The target is a phage tail assembly chaperone from Pseudacidovorax, or possibly one domain of it.

Target sequence: MAKFRLKAAPTFDAAVKIPLPGGEVGEIVFTFRHRTKAELDAFMARLQTLTDPEAILEMASGWDLEEPFTIENVVVLLDNHYAAPRQVVDVYVSQLFQAKEKNSASSPLH

Its binding site is a mostly helical surface, and the starting design against it is an 86-residue minibinder: QEEFEDEFVDIMKKAIRKDPELRKMIIKLLRTIVNGDDVEEVLGELLEEAKDDDDFRYMFRFIFYIGKRYPDDLEEFLSELEEEEQ

Backbone model:
Amino acid sequence: MAKFRLKAAPTFDAAVKIPLPGGEVGEIVFTFRHRTKAELDAFMARLQTLTDPEAILEMASGWDLEEPFTIENVVVLLDNHYAAPRQVVDVYVSQLFQAKEKNSASSPLH
Amino acid sequence: QEEFEDEFVDIMKKAIRKDPELRKMIIKLLRTIVNGDDVEEVLGELLEEAKDDDDFRYMFRFIFYIGKRYPDDLEEFLSELEEEEQ
């Protein structure tokens, strides 16, 4: 049971689903950096000017892959999986947004 | 195998159904991007109208990010929103 804290932990884990060849779906668990409301607004403004590898390095500090989490390996991920950056941003913003709302565990599966 | 989830896009769709003014603002931004007009000017106007509404600001900034990198996704989103207006 997690103890409530006034300040959130500096990171949180979330899974990102990425399409694989042959129609299967892979999963990478990223260790994402927590951001407050003001920090997220500022990040989203900068996101407009970042490259995709830069954005991932600013959103996350790690992943569950065997390879080290480095800009070089993030570039390899993106070169092989064109949809990955979009999915990472979507999950990251959603997780921070949902933590603010604190609603039921609704997943819009349709 | 499971389909992809667009978690924040679904959050935006729900918010749009509840707020006609947000719907108008988002459609304006989407059309500006698709038409290749001055997106930064329109984005600035929308952010000024949103002021301290963080939810609106996150949605506008997310759409702008997607438009710069994944414009086909925005065309699909816009088409869905315009069909629901009927």
């Amino acid at each position: 049971m997690a103890k409530f804290r006034l300040k959130a932990a500096p990171t949180f884990d979330a899974a990102v689903k990425i399409p694989l060849p042959g129609g299967e779906v892979g999963e990478i668990v990223f260790t994402f950096r927590h951001r407050t409301k003001a920090e997220l607004d500022a990040f989203m403004a900068r996101l407009q000017t970042l490259t995709d590898p830069e954005a991932i390095l600013e959103m996350a500090s790690g992943w569950d892959l065997e390879e080290p989490f480095t800009i070089e390996n993030v570039v390899v991920l993106l070169d092989n999986h064109y949809a990955a950056p979009r999915q990472v941003v979507d999950v990251y913003v959603s997780q921070l947004f949902q933590a603010k709302e604190k609603n039921s565990a609704s997943s819009p599966l349709h | 195998q499971e389909e992809f989830e667009d978690e924040f896009v679904d959050i935006m769709k729900k918010a749009i159904r509840k707020d006609p003014e947000l719907r108008k603002m988002i459609i304006k931004l989407l059309r500006t991007i698709v038409n290749g007009d001055d997106v930064e000017e329109v984005l600035g106007e929308l952010l000024e109208e949103a002021k301290d509404d963080d939810d609106f600001r996150y949605m506008f900034r997310f759409i702008f990010y997607i438009g710069k990198r994944y414009p086909d996704d925005l065309e699909e989103f816009l088409s869905e929103l315009e069909e629901e207006e009927q």

On the target, Leu40, Met44, Leu47, Val89, Val93 and Phe97 form a hydrophobic patch, with charged residues such as Lys37, Asp41, Asp52, Arg86 and Asp90 around it. The binder lays its fourth helix across this patch, while its first helix and the preceding loop meet the target from Arg86 to Gln98. All structures and changes in binding described here come from computation, not measurement.

Trial 1 makes Y70H in the loop after the binder's fourth helix, where Tyr70 rests on the target's Arg86 and hydrogen bonds to its backbone. The mutation is predicted to diminish binding. His70 has no stable contact with the target, and the binder's Arg69 loses its hydrogen bond to the backbone of target Leu47. The smaller ring probably makes a poorer partner for Arg86. The starting design remains the running best.

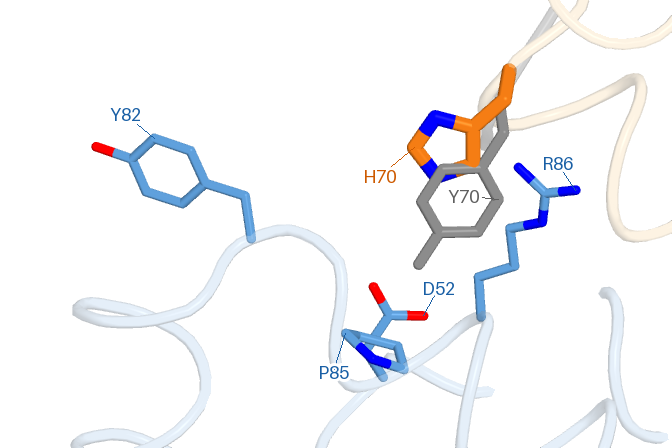
Y70H is shown with the old side chain in gray, the new one in orange, and target residues Asp52, Tyr82, Pro85 and Arg86 in blue. Each close-up shows one of several predicted models, with close polar atoms joined by dashes; only those that persist from model to model count as bonds in the text.

Trial 2 tests E2D near the binder's N terminus, where Glu2 makes no lasting contact with the target. The predicted effect is neutral, and the mutation is not kept. Asp2 also stays off the target, which likely explains the result. The bond from binder Arg69 to target Leu47 disappears here too, suggesting that it matters little.

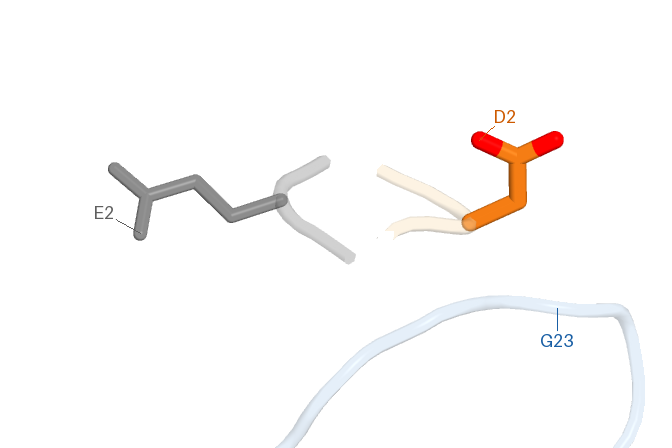
E2D is shown with target Gly23, with the old binder superimposed on the new pose.

Trial 3 introduces D6E in the loop before the binder's first helix. Asp6 forms a salt bridge with target Arg86 but also lies near the negative charge of target Asp90. The change is expected to reduce affinity and is dropped. Glu6 hydrogen bonds to target Gln98 and, through its backbone, to Ser94, while the salt bridge and binder Arg69's bond to Leu47 are lost. Keeping an acid here without its positive partner may be the cost.

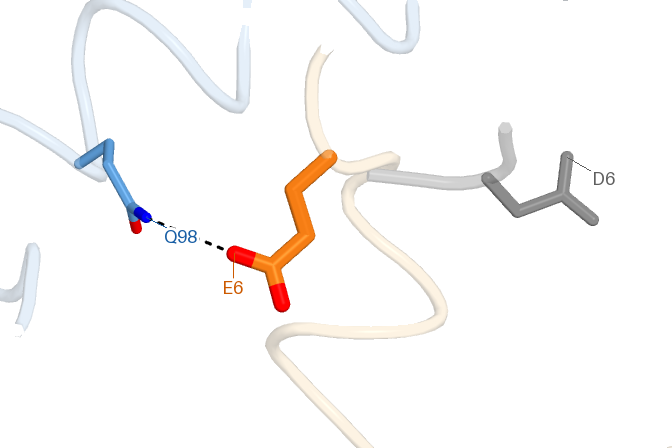
D6E is shown with target Gln98, with the old binder overlaid on the new pose.

Trial 4 makes D6S, replacing the same aspartate beside the target's Arg86 and Asp90. This is predicted to boost binding, and the design becomes the running best. Ser6 hydrogen bonds to Asp90, and the backbone of binder Phe8 takes over from Glu7 in bonding to target Ser94. The binder's Arg69 and Tyr70 lose their bonds to the backbones of Leu47 and Arg86, respectively. Turning a repulsion into a hydrogen bond seems to outweigh these losses and that of the salt bridge.

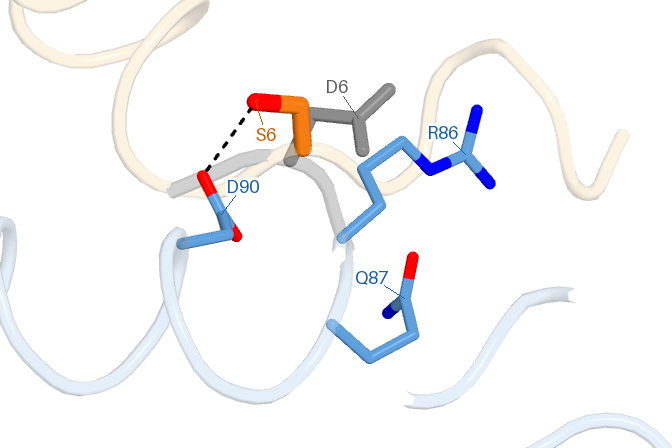
D6S is shown with target residues Arg86, Gln87 and Asp90.

Trial 5 applies Y70H to the design carrying Ser6, in which Tyr70 simply lies against target Arg86. The predicted effect is negative, so tyrosine stays. His70 also lies against Arg86, and the contacts alone do not explain the difference.

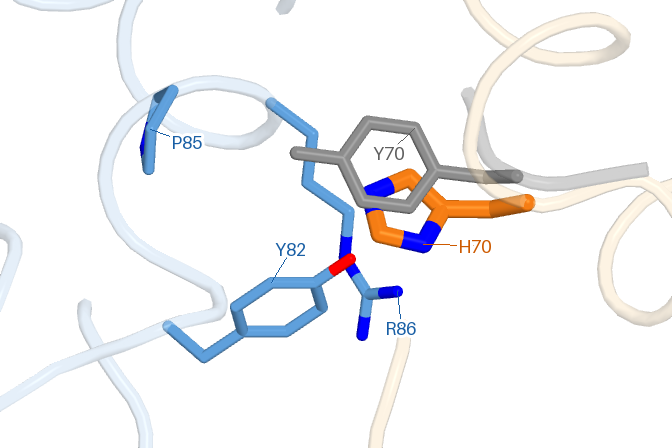
Y70H is shown with target residues Tyr82, Pro85 and Arg86.

Trial 6 tests D55T early in the binder's fourth helix, where Asp55 touches target Phe97. It is expected to reduce affinity and is set aside. Thr55 still touches Phe97, but the binder's Met59, a turn further along, no longer does. The branched threonine may disturb how the helix fits around that ring.

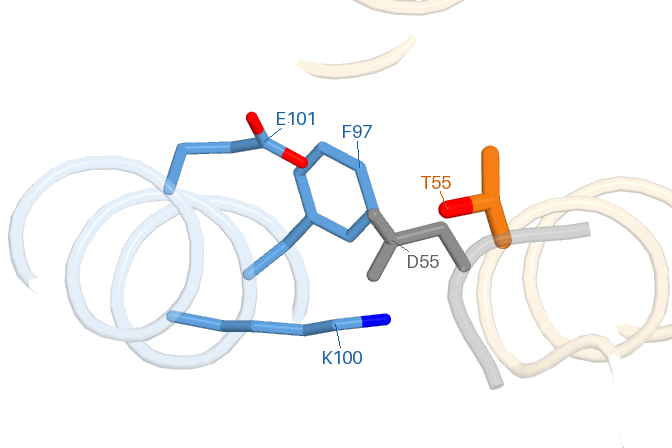
D55T is shown with target residues Phe97, Lys100 and Glu101.

Trial 7 makes R69V at the other end of that helix. Arg69 forms a salt bridge with target Asp52 and a hydrogen bond to the backbone of Leu50. The mutation is predicted to diminish binding sharply, and arginine is retained. Val69 has no persistent contact with the target, presumably because a short, nonpolar side chain can neither reach nor pair with these groups.

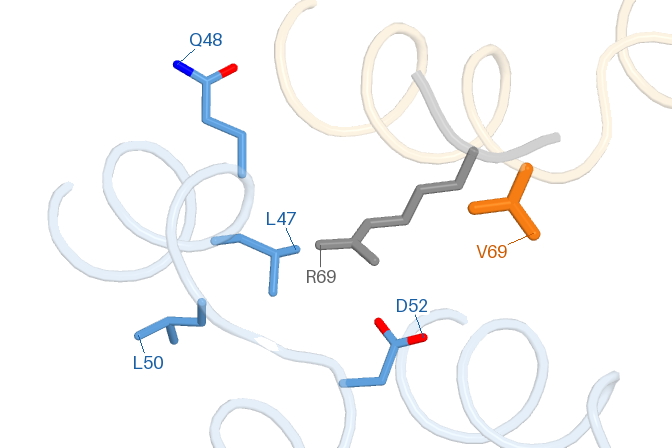
R69V is shown with target residues Leu47, Gln48, Leu50 and Asp52.

Trial 8 introduces K68N next door, where the binder's Lys68 leans on target Gln48. Predicted binding is essentially unchanged, and the running best keeps lysine. Asn68 only grazes Gln48, so this contact probably contributes little.

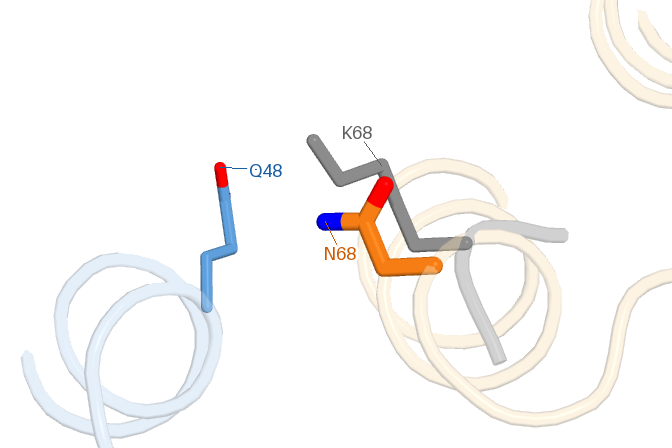
K68N is shown with target Gln48.

Trial 9 tests E7L at the start of the binder's first helix. Glu7 sits against target Ser94, and its backbone hydrogen bonds to Asp90. The mutation is expected to enhance affinity, making D6S+E7L the running best. Leu7 keeps the backbone bond and gains no contact, so new packing does not account for the result. A plausible reason is the removal of another negative charge near Asp90.

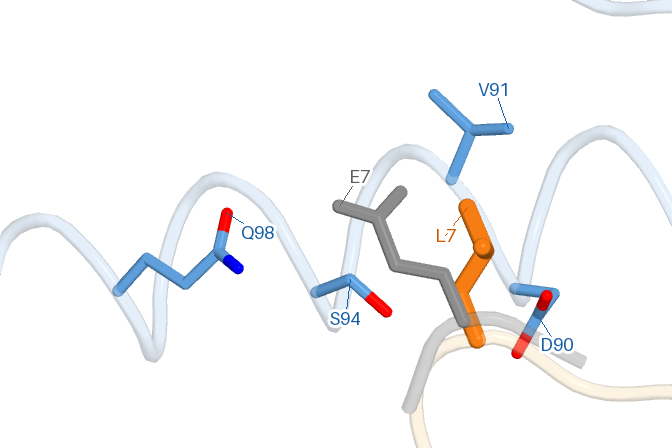
E7L is shown with target residues Asp90, Val91, Ser94 and Gln98.

Trial 10 makes L7F, replacing the leucine whose backbone bonds to target Asp90. The predicted effect is strongly negative, and Leu7 stays. The complex cannot be modelled reliably with Phe7, so there are no trustworthy contacts to interpret. A rigid aromatic ring may fit poorly where glutamate and leucine are accommodated, but that is conjecture.

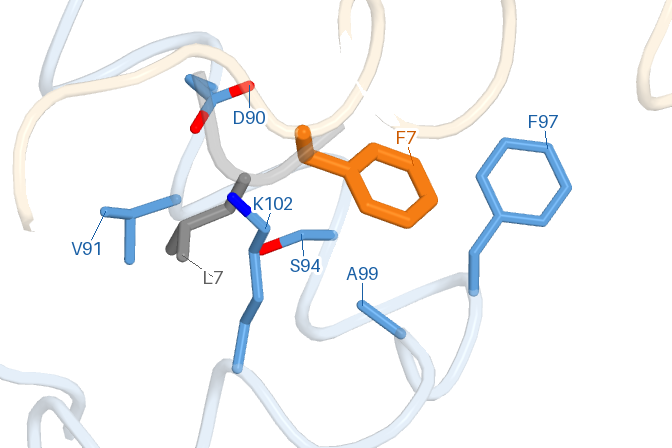
L7F is shown with target residues Asp90, Val91, Ser94, Phe97, Ala99 and Lys102.

Trial 11 introduces Y65L in the binder's fourth helix, where Tyr65 covers the target's Leu47 and Val89. It is expected to reduce affinity greatly and is discarded. Leu65 meets target Met44 instead, and the binder shifts. Its Phe4 picks up target Lys17, Ile18 and Val25, while its Asp55 and Arg57 lose their salt bridges to Lys100 and Asp41, respectively. The tyrosine ring appears to span a part of the patch that leucine cannot, helping to position the whole helix.

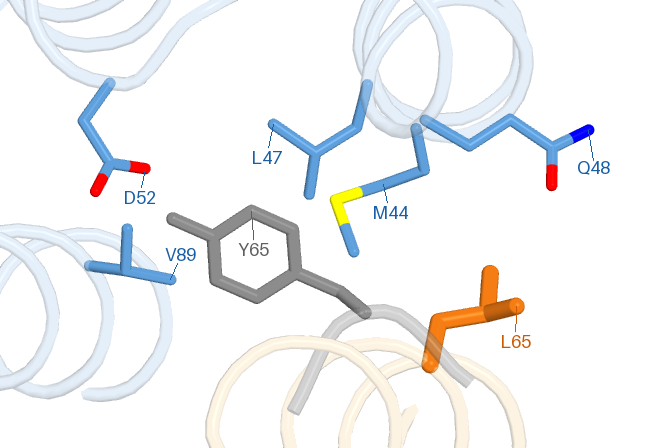
Y65L is shown with target residues Met44, Leu47, Gln48, Asp52 and Val89.

Trial 12 tests R69K at the binder arginine that engages target Asp52 and the Leu50 backbone. The predicted effect is large and negative, so Arg69 remains. Lys69 preserves the salt bridge but not the backbone hydrogen bond. Taken with R69V, this suggests that charge is not enough, and that the position needs arginine's broad guanidinium group to hold both partners at once.

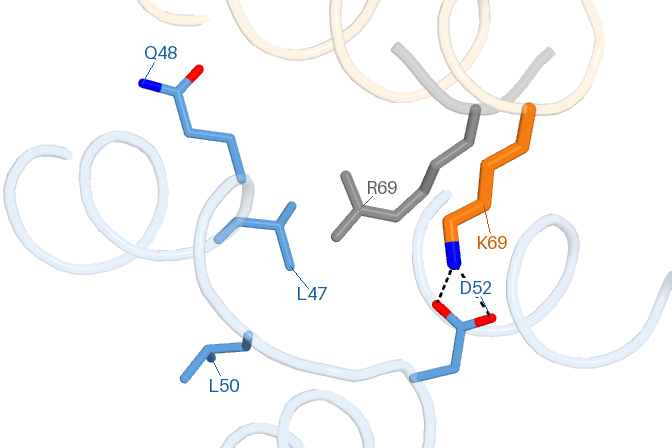
R69K is shown with target residues Leu47, Gln48, Leu50 and Asp52.

Trial 13 makes R61Y in the middle of the binder's fourth helix. Arg61 pairs with target Asp41 and lies along Met44 and Ala45. The change is predicted to diminish binding and is not adopted. Tyr61 keeps the packing but has no salt bridge. Binder Tyr58 also loses its hold on target Val93, although Phe4 gains contact with target Lys17, Ile18 and Val25. The missing charge pair is the likeliest cause.

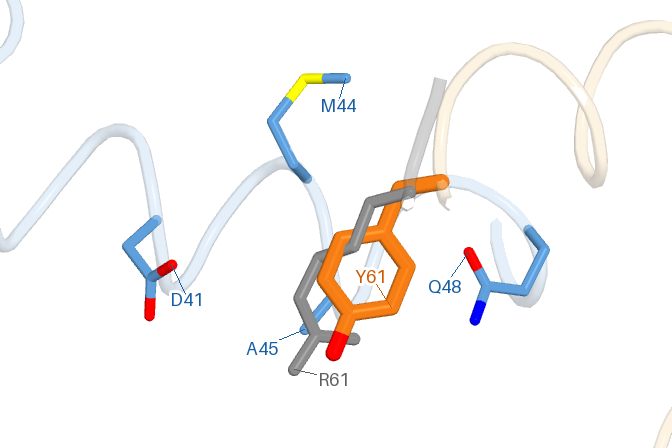
R61Y is shown with target residues Asp41, Met44, Ala45 and Gln48.

Trial 14 introduces M59Y in the same helix, where Met59 rests against target Phe97. The predicted effect is negative, and methionine stays. Tyr59 touches the same ring, so the contacts offer no clear explanation, though flexible methionine may adapt to the space more easily.

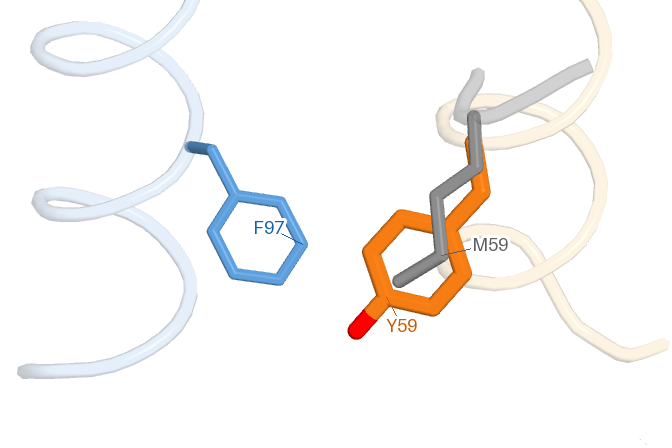
M59Y is shown with target Phe97.

Trial 15 applies Y70H to the D6S+E7L design, with Tyr70 still against target Arg86. The mutation is expected to reduce affinity and is left out. His70 hydrogen bonds to target Asp52 and touches Pro85 and Arg86, and binder Phe4 reaches target Lys17, Ile18 and Val25. However, the binder's Phe8 loses its contacts with Ser94 and Phe97, and its Ile11 comes away from Gln98. The local gains may be outweighed by a looser first helix.

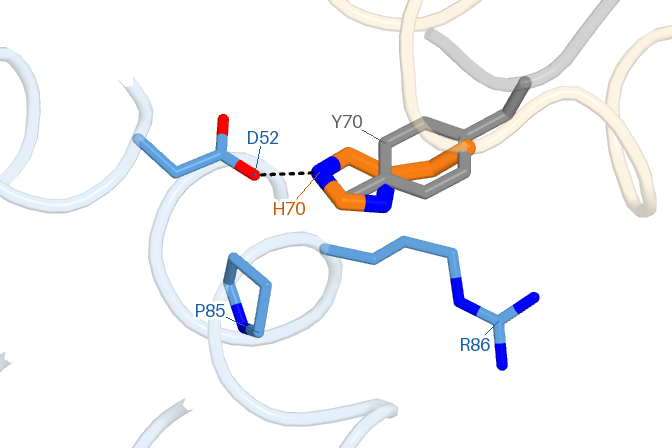
Y70H is shown with target residues Asp52, Pro85 and Arg86.

Trial 16 tests F8W in the binder's first helix. The Phe8 ring nestles against target Val93 and Phe97, while its backbone bonds to Asp90 and Ser94. This is predicted to diminish binding greatly, and Phe8 is kept. Trp8 retains only the bond to Asp90. Binder Ser6 switches from Asp90 to Arg86, Tyr58 loses its bond to Val93, and Phe4 gains target Lys17 and Val25. The indole is probably too bulky for this spot and unsettles its neighbours.

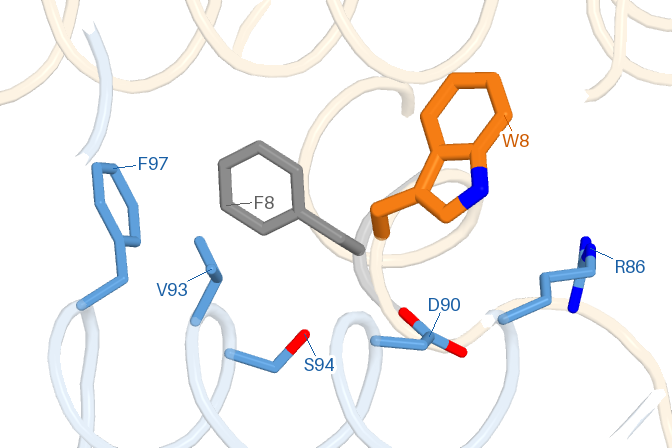
F8W is shown with target residues Arg86, Asp90, Val93, Ser94 and Phe97.

Trial 17 makes D55E. In the running best, Asp55 touches target Phe97 and forms a salt bridge with Lys100, close to the like charge of Glu101. The predicted effect is strongly negative, so aspartate remains. Glu55 keeps only the Phe97 contact, and binder Tyr58 moves from target Val93 toward Lys37 and Asp41. Since threonine also fares worse, the position seems to depend on aspartate's particular combination of length and charge.

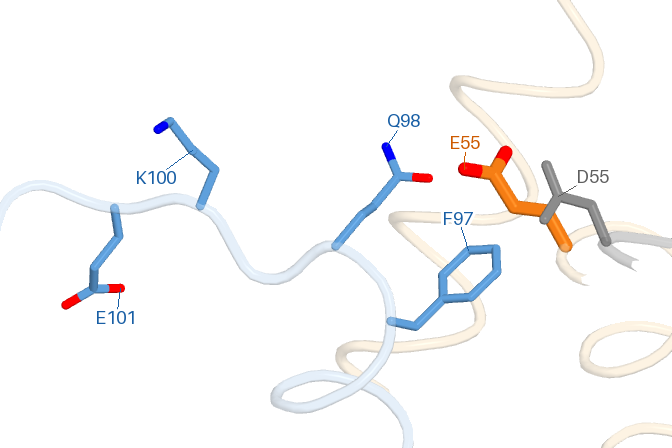
D55E is shown with target residues Phe97, Gln98, Lys100 and Glu101.

Trial 18 introduces Y58I in the binder's fourth helix. Tyr58 contacts the target's Leu40, Met44, Val93 and Phe97 and hydrogen bonds to the Val93 backbone. The mutation is predicted to boost binding and joins the running best. Ile58 sits against target Lys37, Leu40 and Asp41, and binder Asp54 now meets Lys37 and Ala38, despite coming near the negative Asp41. A more compact hydrophobic side chain may let this end of the helix settle closer to the target.

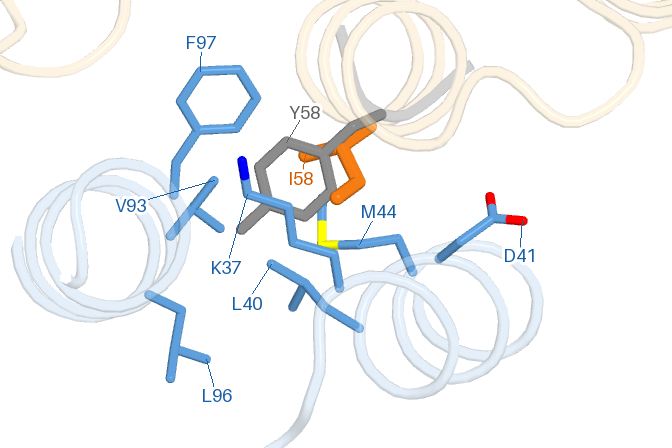
Y58I is shown with target residues Lys37, Leu40, Asp41, Met44, Val93, Leu96 and Phe97.

The best design overall carries D6S+E7L+Y58I. It is predicted to bind far better than the starting design, and its interface is modelled with confidence.

Final sequence: QEEFESLFVDIMKKAIRKDPELRKMIIKLLRTIVNGDDVEEVLGELLEEAKDDDDFRIMFRFIFYIGKRYPDDLEEFLSELEEEEQ

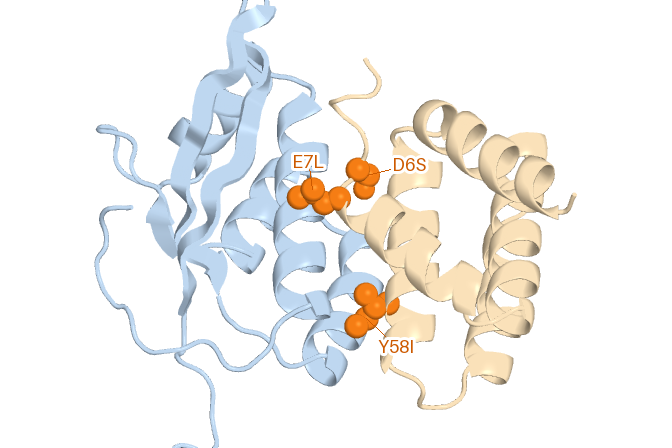
The whole final complex is shown with the target in pale blue, the binder in pale orange, and the side chains changed by D6S+E7L+Y58I as orange spheres.

Against this target, the predictions favor a binder that covers the hydrophobic patch with side chains of closely matched size. That means Phe8 on the target's Val93 and Phe97, Met59 on Phe97, Tyr65 across Leu47 and Val89, and a compact Ile58 on Leu40. The binder's Ile11 and Phe62 also lie on the patch, but no trial tests them.

Around the patch, the predictions favor specific polar partners. The binder's Arg69 holds Asp52 and the Leu50 backbone, its Arg61 pairs with Asp41, its Tyr70 lies on Arg86, and its short Asp55 sits by Phe97 within reach of a target lysine. Near the target's Asp90, uncharged residues do best, with a small hydrogen bond donor at binder position 6 and leucine at 7. Positions 2 and 68 appear indifferent to the mutations tried. The predictions argue against acids at 6 and 7, bulkier aromatic replacements at 7, 8 and 59, threonine or glutamate at 55, leucine at 65, histidine at 70, and giving up the arginine at 61 or 69.